# Side-chain changes in a minibinder against an Aliamphritea cupin

The target was a cupin domain-containing protein from Aliamphritea; the sequence used may represent just one domain.

Target sequence: MAIFKMAGVQRAVTEALDDWGDTPVPEDGPASKLRGLAQTFDDDRVEVGVWEASPGRWRRQIEQAEMCYFLAGHCSYTDEAGVTTDIRAGDLLYFPANSLGIWEIHQPSRKVFIVHQ

The starting minibinder, 87 residues long: DLEIEVAQSESLADQIYELLLRARPSLGRRRARRALRRVLEFLARRFPHRGLNAIKKFVRRLRVEGDVIHVYYRFLGELAVQAIPIN

Folding the sequences together gives this model.
């Protein structure tokens, strides 16, 4: 299989992002609206994509490990120990499998991500 | 018991809530919302990064039987089912 390229993730892809809808379980206040584009590999065990979120707050419950890199915006992640990480464009994060915490999106934010089983 | 196929033209959350109230009228609004929240929490864990519009494309059927709602969804290329308590 040839390599995969998603071109122009910082700018040109914005108009092609799918309407993924509201976060399922928002925490007080408006639900973040999600948009994104993703490609799966290895029988859906690997997912690579671009994700955008409007301001809002919700509990991150993703079971899979994730690496992501933020292209734009400003958000915070508070883990179960109460430690808050400030996140801005240029930041790379790694979430171990079964990480739990609270996302808060302060300004419209965009990231690229890879999630694997 | 009562079963629906998920309609793509309507809110997934509304379809779950209305099914719970139709299948178990004695539940009441507060407990139906709590059961709805449990279903949505499950789906959020199963489908990373997705909002309700995207998740809806994977959910095929919903069935209430007794005190359990069964969620039928496509996952890893197969049809899966999850039973979630209504209480």
């Amino acid at each position: 299989m040839a390599i995969f390229k998603m071109a122009g993730v910082q700018r040109a892809v914005t108009e092609a992002l799918d309407d993924w809808g509201d976060t399922p379980v928002p925490e007080d206040g408006p639900a973040s609206k999600l948009r994104g584009l993703a490609q799966t590999f290895d029988d859906d065990r690997v997912e690579v994509g671009v994700w955008e979120a409007s301001p809002g707050r919700w509990r991150r419950q993703i079971e899979q490990a994730e690496m992501c890199y933020f292209l734009a915006g400003h958000c915070s992640y508070t883990d179960e120990a109460g430690v808050t990480t400030d996140i801005r464009a240029g930041d790379l994060l790694y979430f171990p499998a079964n990480s739990l915490g609270i996302w808060e999106i302060h300004q419209p934010s965009r990231k690229v991500f890879i999630v694997h089983q | 018991d009562l079963e629906i196929e998920v309609a793509q033209s309507e809110s997934l959350a509304d379809q779950i809530y209305e099914l719970l109230l139709r299948a178990r009228p004695s539940l009441g609004r507060r407990r139906a919302r709590r059961a709805l929240r449990r279903v949505l929490e499950f789906l959020a864990r199963r489908f990373p990064h997705r909002g309700l519009n995207a998740i809806k494309k994977f959910v095929r059927r919903l069935r209430v039987e007794g005190d359990v709602i069964h969620v039928y969804y496509r996952f890893l290329g197969e049809l899966a089912v999850q039973a979630i308590p209504i209480n």

The site included a strand and loop running from target D19 to V25, the aromatic residues W51 and F113, and many acidic groups, among them D43, D44, E47, E63 and E66.

All structures and binding effects described here were computed, not measured. Each mutant was made from and compared with the best design so far, called the parent sequence. Changes always refer to the binder.

## 1. L40I/E41T/A54L

Binder L40 and E41, in helix 2, rested on target P24 and V25 respectively, while binder A54 lay against target W20 and shared a backbone hydrogen bond with it. The predicted consequence was much weaker binding. The mutant could not be placed reliably on the target, leaving the cause unclear.

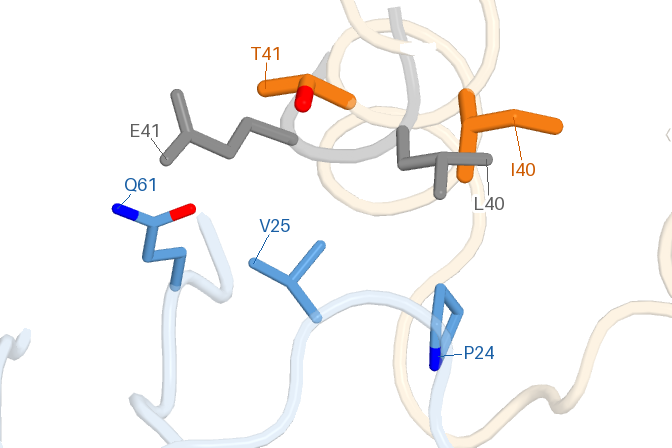
L40I and E41T near target P24, V25 and Q61, with old side chains in gray, new ones in orange and target residues in blue. These views use one predicted model apiece and draw its polar contacts as dashes; the discussion ignores those that don't recur across predictions.

## 2. N53K

Binder N53, in helix 3, hydrogen-bonded to target D19 and the W20 backbone, and touched W20 and G21. In our computational screen, N53K was predicted to strengthen binding, and it entered the parent sequence. Lysine kept the backbone bond and formed a salt bridge with target D19. Pairing that carboxylate with a positive charge probably explained the gain.

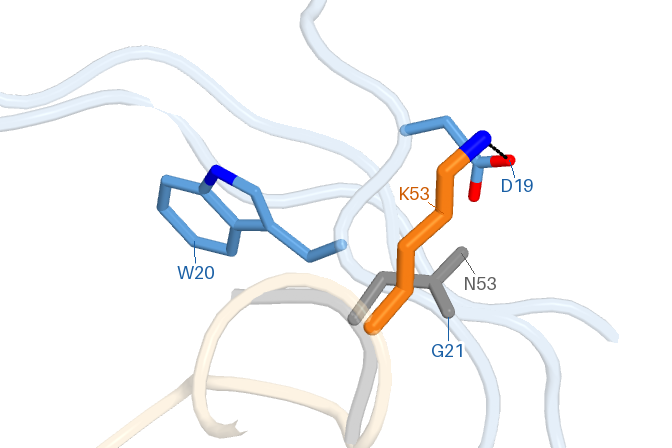
N53K beside target D19, W20 and G21.

## 3. G51Q/L52V/L76V

Binder G51 and L52 made backbone hydrogen bonds with target W20 and D22 respectively. L52 also touched target P24, and binder L76 met target D44. Modelled against the target, the mutant showed a large loss in affinity. No dependable binding arrangement emerged. Replacing glycine or introducing a beta-branched valine may have distorted the backbone pairing, but neither was tested alone.

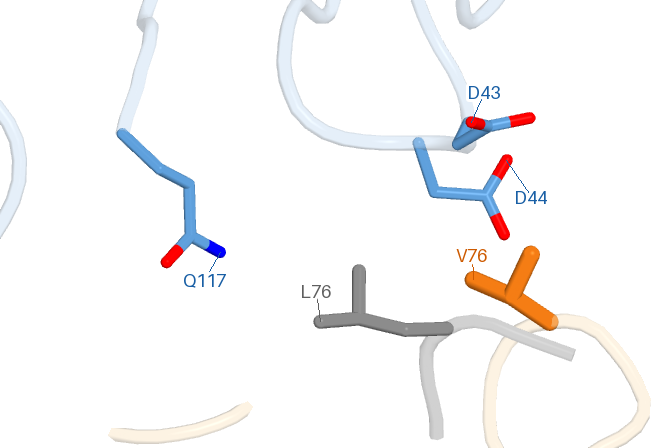
L76V laid onto the earlier design's pose, near target D43, D44 and Q117.

## 4. R50D

Binder loop residue R50 lay against target W20 and formed a salt bridge with target E47. With R50D on the binder, predicted affinity decreased. Aspartate only grazed target W20, P24 and L34. The likely cost was losing both the positive charge and the long side chain that covered the tryptophan.

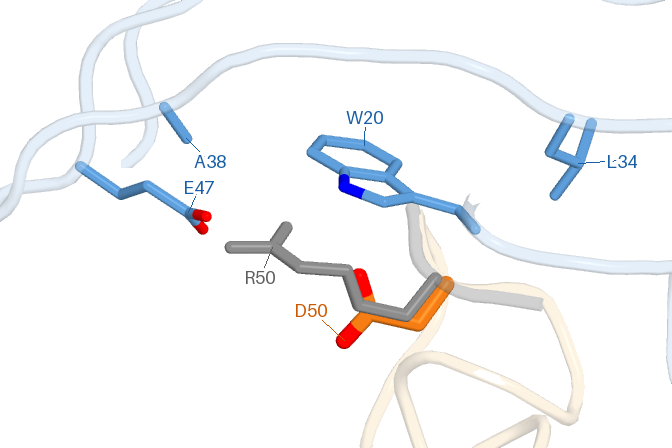
R50D among target W20, L34, A38 and E47.

## 5. E41D

Binder E41 contacted target V25 and Q61. Computed against the parent sequence, E41D was about flat for binding and was not kept. Aspartate formed a salt bridge with target R59 and a hydrogen bond to Q61. Lost packing, and the new proximity of binder R37 to the similarly charged target R59, may have offset these.

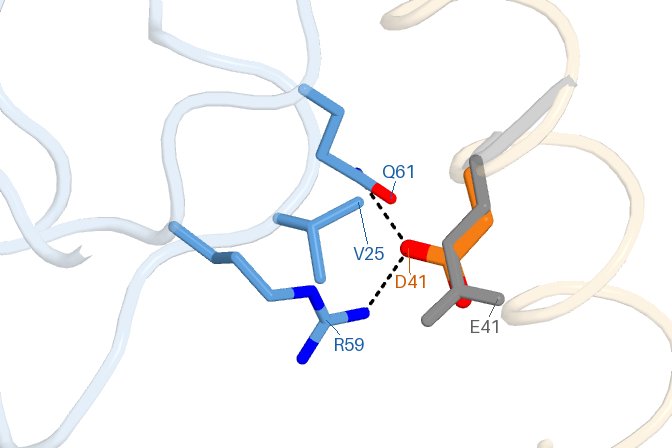
E41D with target V25, R59 and Q61.

## 6. R37Q/L40M/H49A

Binder R37 and L40 touched target V25 and P24 respectively. Binder H49 nestled against target W51, I62 and F113 and hydrogen-bonded to E66 and K111. The predicted consequence was greatly weakened binding, with no reliable bound structure. Removing the well-connected histidine was a plausible cause, though the other changes could have contributed.

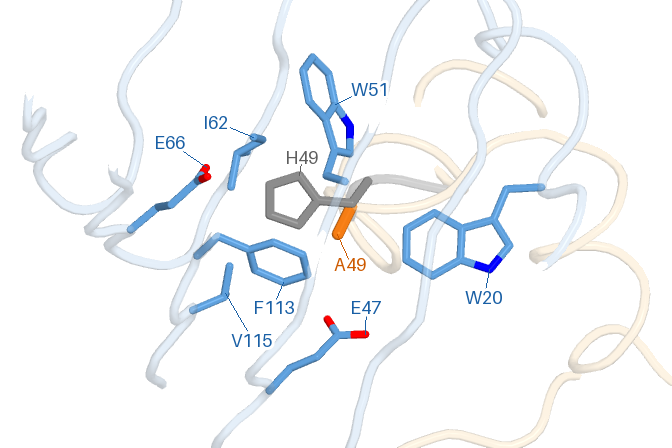
H49A amid target W20, E47, W51, I62, E66, F113 and V115.

## 7. L19A/R45Q/E78K

Binder R45 leaned on target Q61, while binder L19 and E78 had no lasting target contact. In our screen, the combination was predicted to strengthen binding, and all three changes were carried forward. Q45 only brushed target Q61, A19 and K78 still lacked steady contacts, and binder L40 lost its packing against target P24. The contacts did not explain the gain.

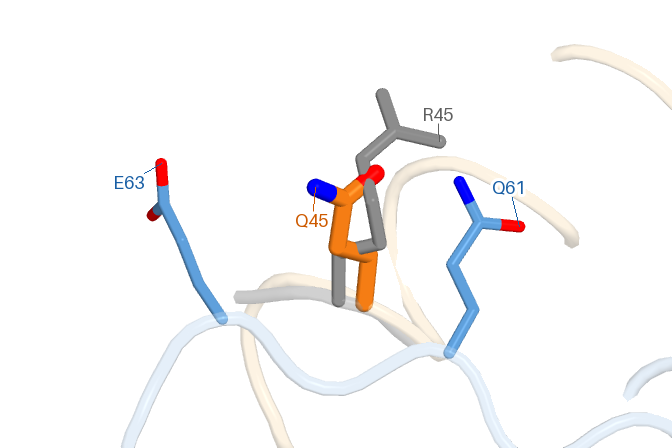
R45Q near target Q61 and E63.

## 8. A44Y

Binder A44, in helix 2, sat against target P24. Variant A44Y, modelled against the target, lost affinity. Tyrosine kept the P24 contact, reached target W58, R60 and Q61, and hydrogen-bonded to W58; binder R46 also gained a salt bridge with target E63. Despite the added contacts, the ring may have seated the helix less well than alanine's methyl group did.

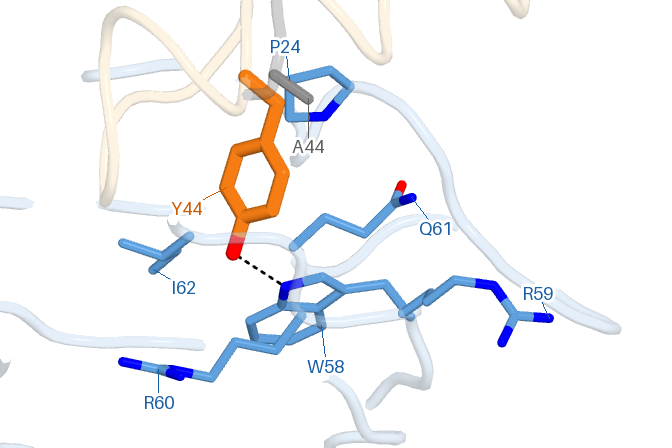
A44Y with target P24, W58, R59, R60, Q61 and I62.

## 9. E41K/H49N/R50L

Binder E41 touched target V25, binder H49 engaged target W51, F113, E66 and K111, and binder R50 met target W20 and E47. With these changes on the binder, predicted affinity fell. K41 still touched V25, and N49 retained the histidine's partners while adding hydrogen bonds to target R60 and W51. L50 stayed against W20 but could not pair with E47, a likely contributor to the loss.

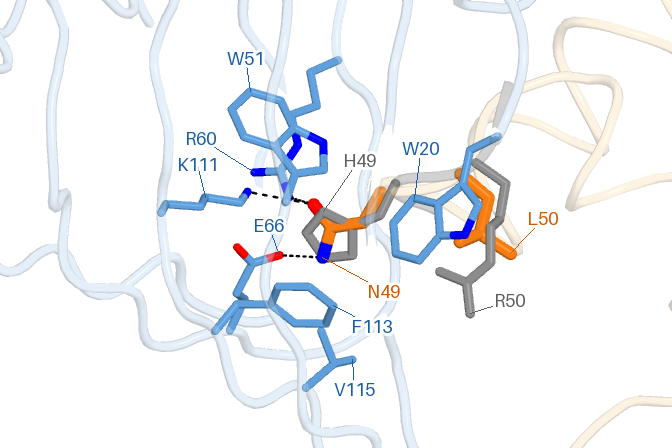
H49N and R50L among target W20, W51, R60, E66, K111, F113 and V115.

## 10. H49W

Binder H49 fitted against target W51 and F113 while hydrogen-bonding to E66 and K111. Computed against the parent sequence, H49W was negative for binding. Tryptophan spread onto target W58, R60 and I62 and still bonded to E66, but lost the K111 hydrogen bond. This pocket seemed to suit a compact ring able to both donate and accept hydrogen bonds.

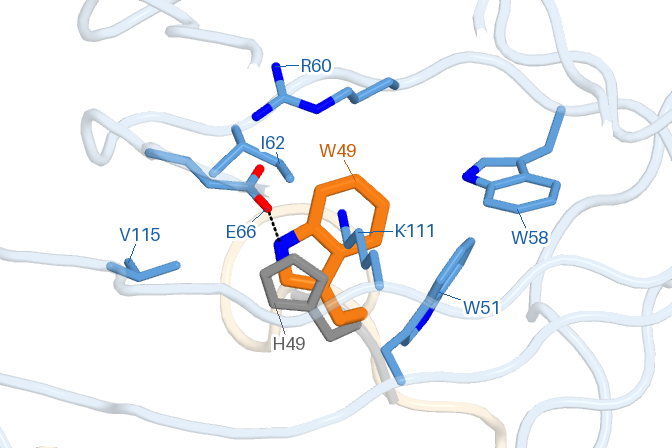
H49W with target W51, W58, R60, I62, E66, K111 and V115.

## 11. A44L/P48L/L76H

Binder A44, P48 and L76 touched target P24, I62 and D44 respectively. The predicted consequence was weaker binding. Those contacts survived; L44 also reached target V25 and W58, L48 reached V115, and H76 bonded to the D44 backbone. Bulk at position 44, or loss of the proline's rigidity just before H49, may have outweighed the additions.

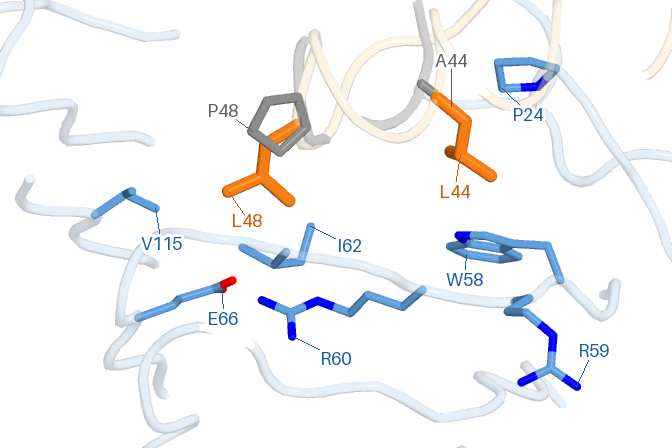
P48L and A44L near target P24, W58, R59, R60, I62, E66 and V115.

## 12. L21R/E41R/R60K

Binder E41 lay on target V25, whereas binder L21 and R60 had no consistent target partner. Our screen predicted essentially unchanged binding, and the parent sequence stayed. R41 kept the V25 contact but approached the positive target R59, while binder L40 regained its contact with target P24. These effects were presumably small or offsetting.

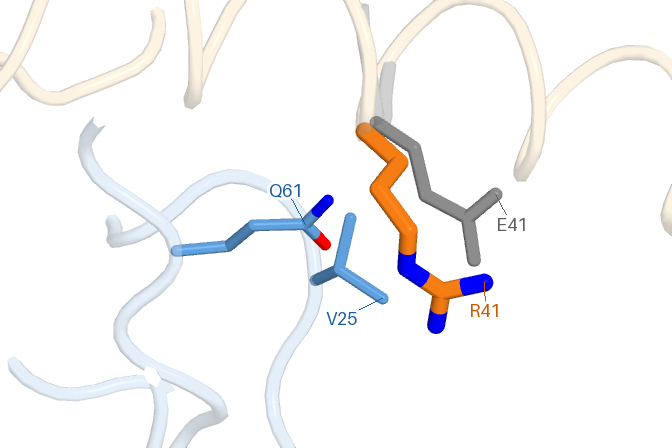
E41R beside target V25 and Q61.

## 13. S26D/F75H/L76R

Binder L76, in a loop, rested on target D44; binder S26 and F75 made no persistent contact. Modelled against the target, this mutant gained affinity and became the parent sequence. R76 stayed against D44 and hydrogen-bonded to the target D43 backbone, to Q117 and, through its own backbone, to D44. D26 and H75 gained no steady contacts. Arginine plausibly suited this acidic loop, but its contribution was not isolated.

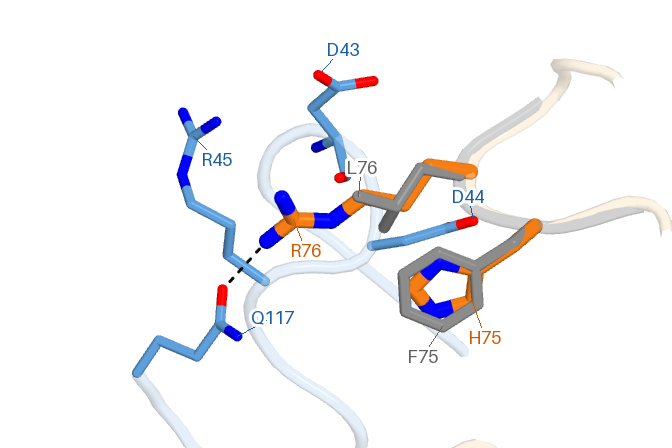
L76R and F75H near target D43, D44, R45 and Q117.

## 14. L40M/A44G/L52F

Binder L40 grazed target P24 and V25, and binder A44 and L52 both rested on P24. L52 also made backbone bonds with target W20 and D22. With these changes on the binder, predicted affinity dropped sharply. M40 now met P24, but G44 hardly reached it, and F52 lost both that contact and the W20 bond. A poorer fit around the proline and adjoining strand was the likely problem.

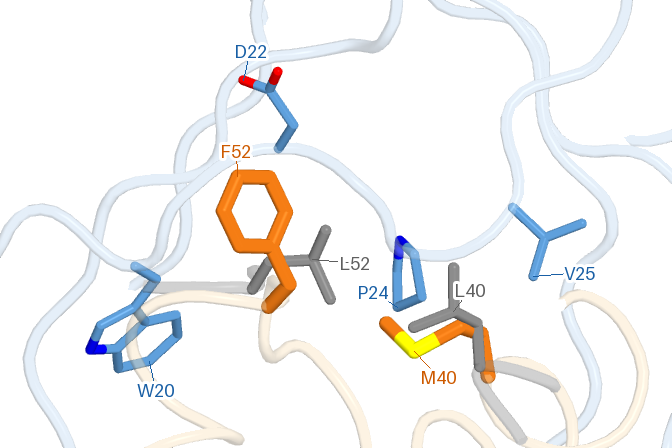
L52F and L40M with target W20, D22, P24 and V25.

## 15. R50G

Binder R50 covered target W20 and paired with target E47. Computed against the parent sequence, R50G was strongly negative for binding. Glycine made only glancing contact with target W20, P24 and L34. As with aspartate, both packing and salt bridge were lost, and glycine may also have loosened the loop.

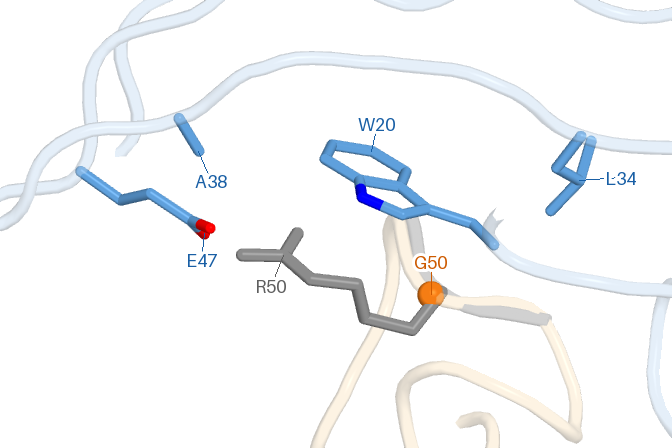
R50G among target W20, L34, A38 and E47.

## 16. K53R/I55M/R76Q

Binder K53 paired with target D19, binder I55 skimmed target P24, and binder R76 bonded to target D43, D44 and Q117. In our screen, the mutant was predicted to bind more weakly. R53 preserved the lysine's contacts, and M55 settled on P24 as binder A44 left it. Q76 lost the hydrogen bonds to D43 and Q117. Either rearrangement might have mattered.

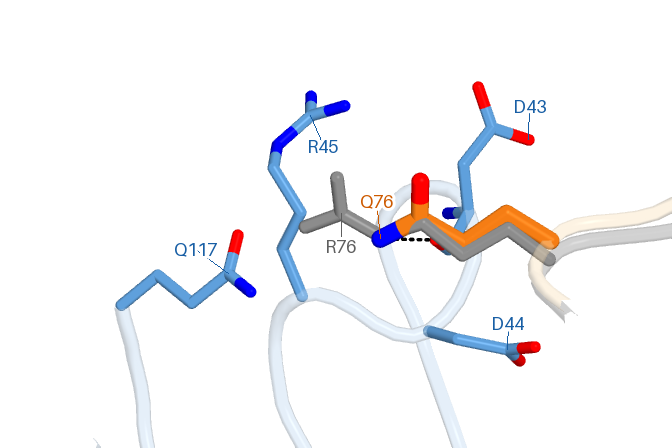
R76Q near target D43, D44, R45 and Q117.

## 17. A54E

Binder A54 touched target W20 and shared a backbone hydrogen bond with it. Variant A54E, modelled against the target, showed little change in affinity and was not adopted. Glutamate kept both interactions, suggesting that backbone placement mattered more here than side-chain identity.

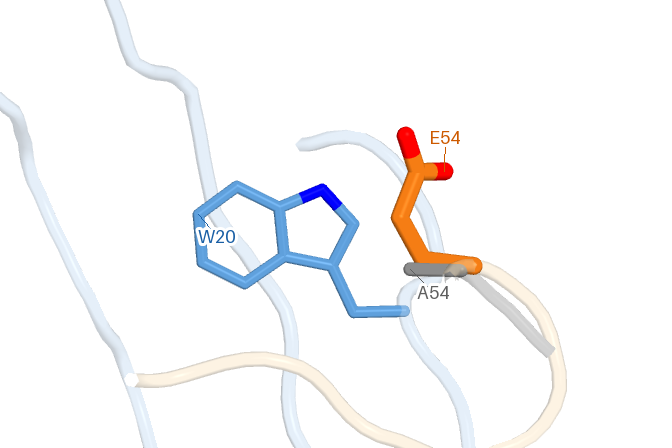
A54E beside target W20.

## 18. R37L/E41K/A44V

Binder R37 lay on target V25, binder E41 brushed V25 and Q61, and binder A44 met target P24. The predicted consequence was far weaker binding. L37 and K41 made only marginal contact. V44 stayed on P24, but binder L52 lost its backbone bond with target W20. The altered face of helix 2 may have shifted the neighboring backbone pairing.

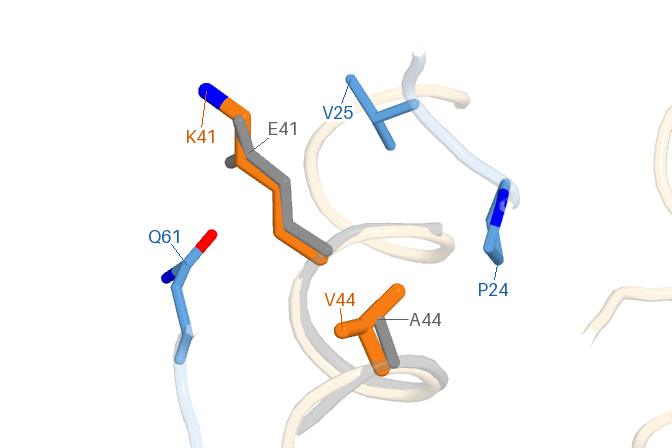
A44V and E41K with target P24, V25 and Q61.

## 19. E41R/A54F/R76E

Binder E41 lightly touched target V25 and Q61, binder A54 engaged target W20, and binder R76 bonded to target D43, D44 and Q117. With these changes on the binder, predicted affinity roughly matched that of the parent sequence, which was retained. F54 kept the W20 interactions and R41 settled against V25 and Q61. However, R41 and E76 approached like charges, target R59 and D44, and E76 lost the arginine's hydrogen bonds. The contacts did not readily explain this tolerance.

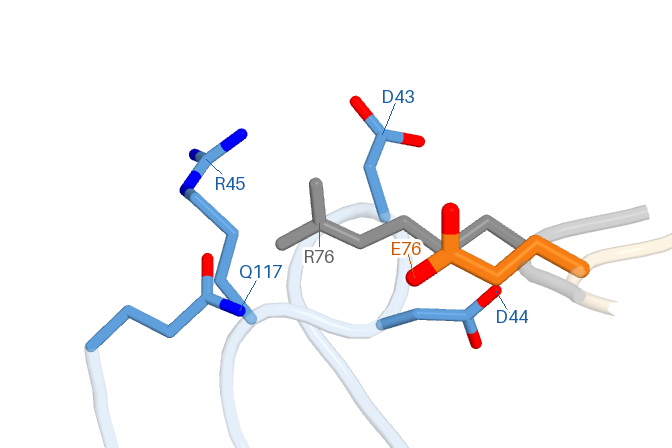
R76E near target D43, D44, R45 and Q117.

## The resulting design and what the target favored

The best design carried L19A/S26D/R45Q/N53K/F75H/L76R/E78K. It had a confidently modelled interface, in which binder Q45 hydrogen-bonded to target E63, and was predicted to bind far better than the start.

Final sequence: DLEIEVAQSESLADQIYEALLRARPDLGRRRARRALRRVLEFLAQRFPHRGLKAIKKFVRRLRVEGDVIHVYYRHRGKLAVQAIPIN

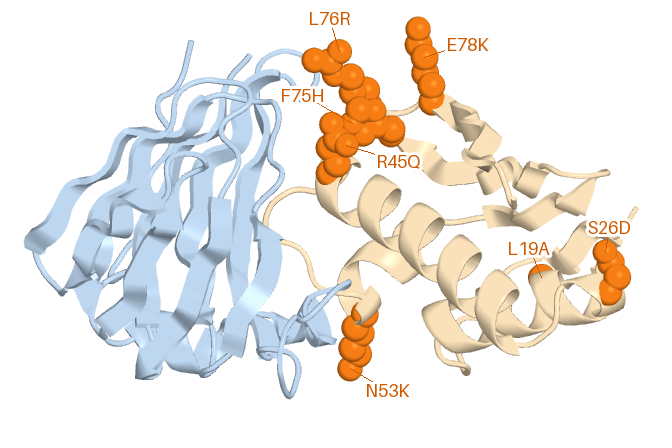
The whole final complex, with the target pale blue, the binder pale orange and side chains that differ from the start as orange spheres.

The predictions favored an interface carried by binder residues 48 to 54, with the backbone of 51 to 54 paired to target W20 and D22. They preferred histidine at 49 to bridge target E66 and K111, arginine at 50 to cover W20 and pair with E47, and lysine at 53 opposite D19. N53K was the only change shown to improve predicted binding on its own.

Alanine was favored at binder position 44, against target P24, since every mutant that replaced it fared worse. Keeping binder R37, L40, P48, G51 and L52 also looked prudent, although these were changed only in combinations. Positions 41 and 54 were more permissive. Arginine at 76 belonged to an improved combination, but glutamate was tolerated in another, so a need for positive charge there was not established.

The predictions argued against removing the charge of binder R50, enlarging positions 44 or 49 to collect extra contacts, and disturbing the backbone pairing along target W20.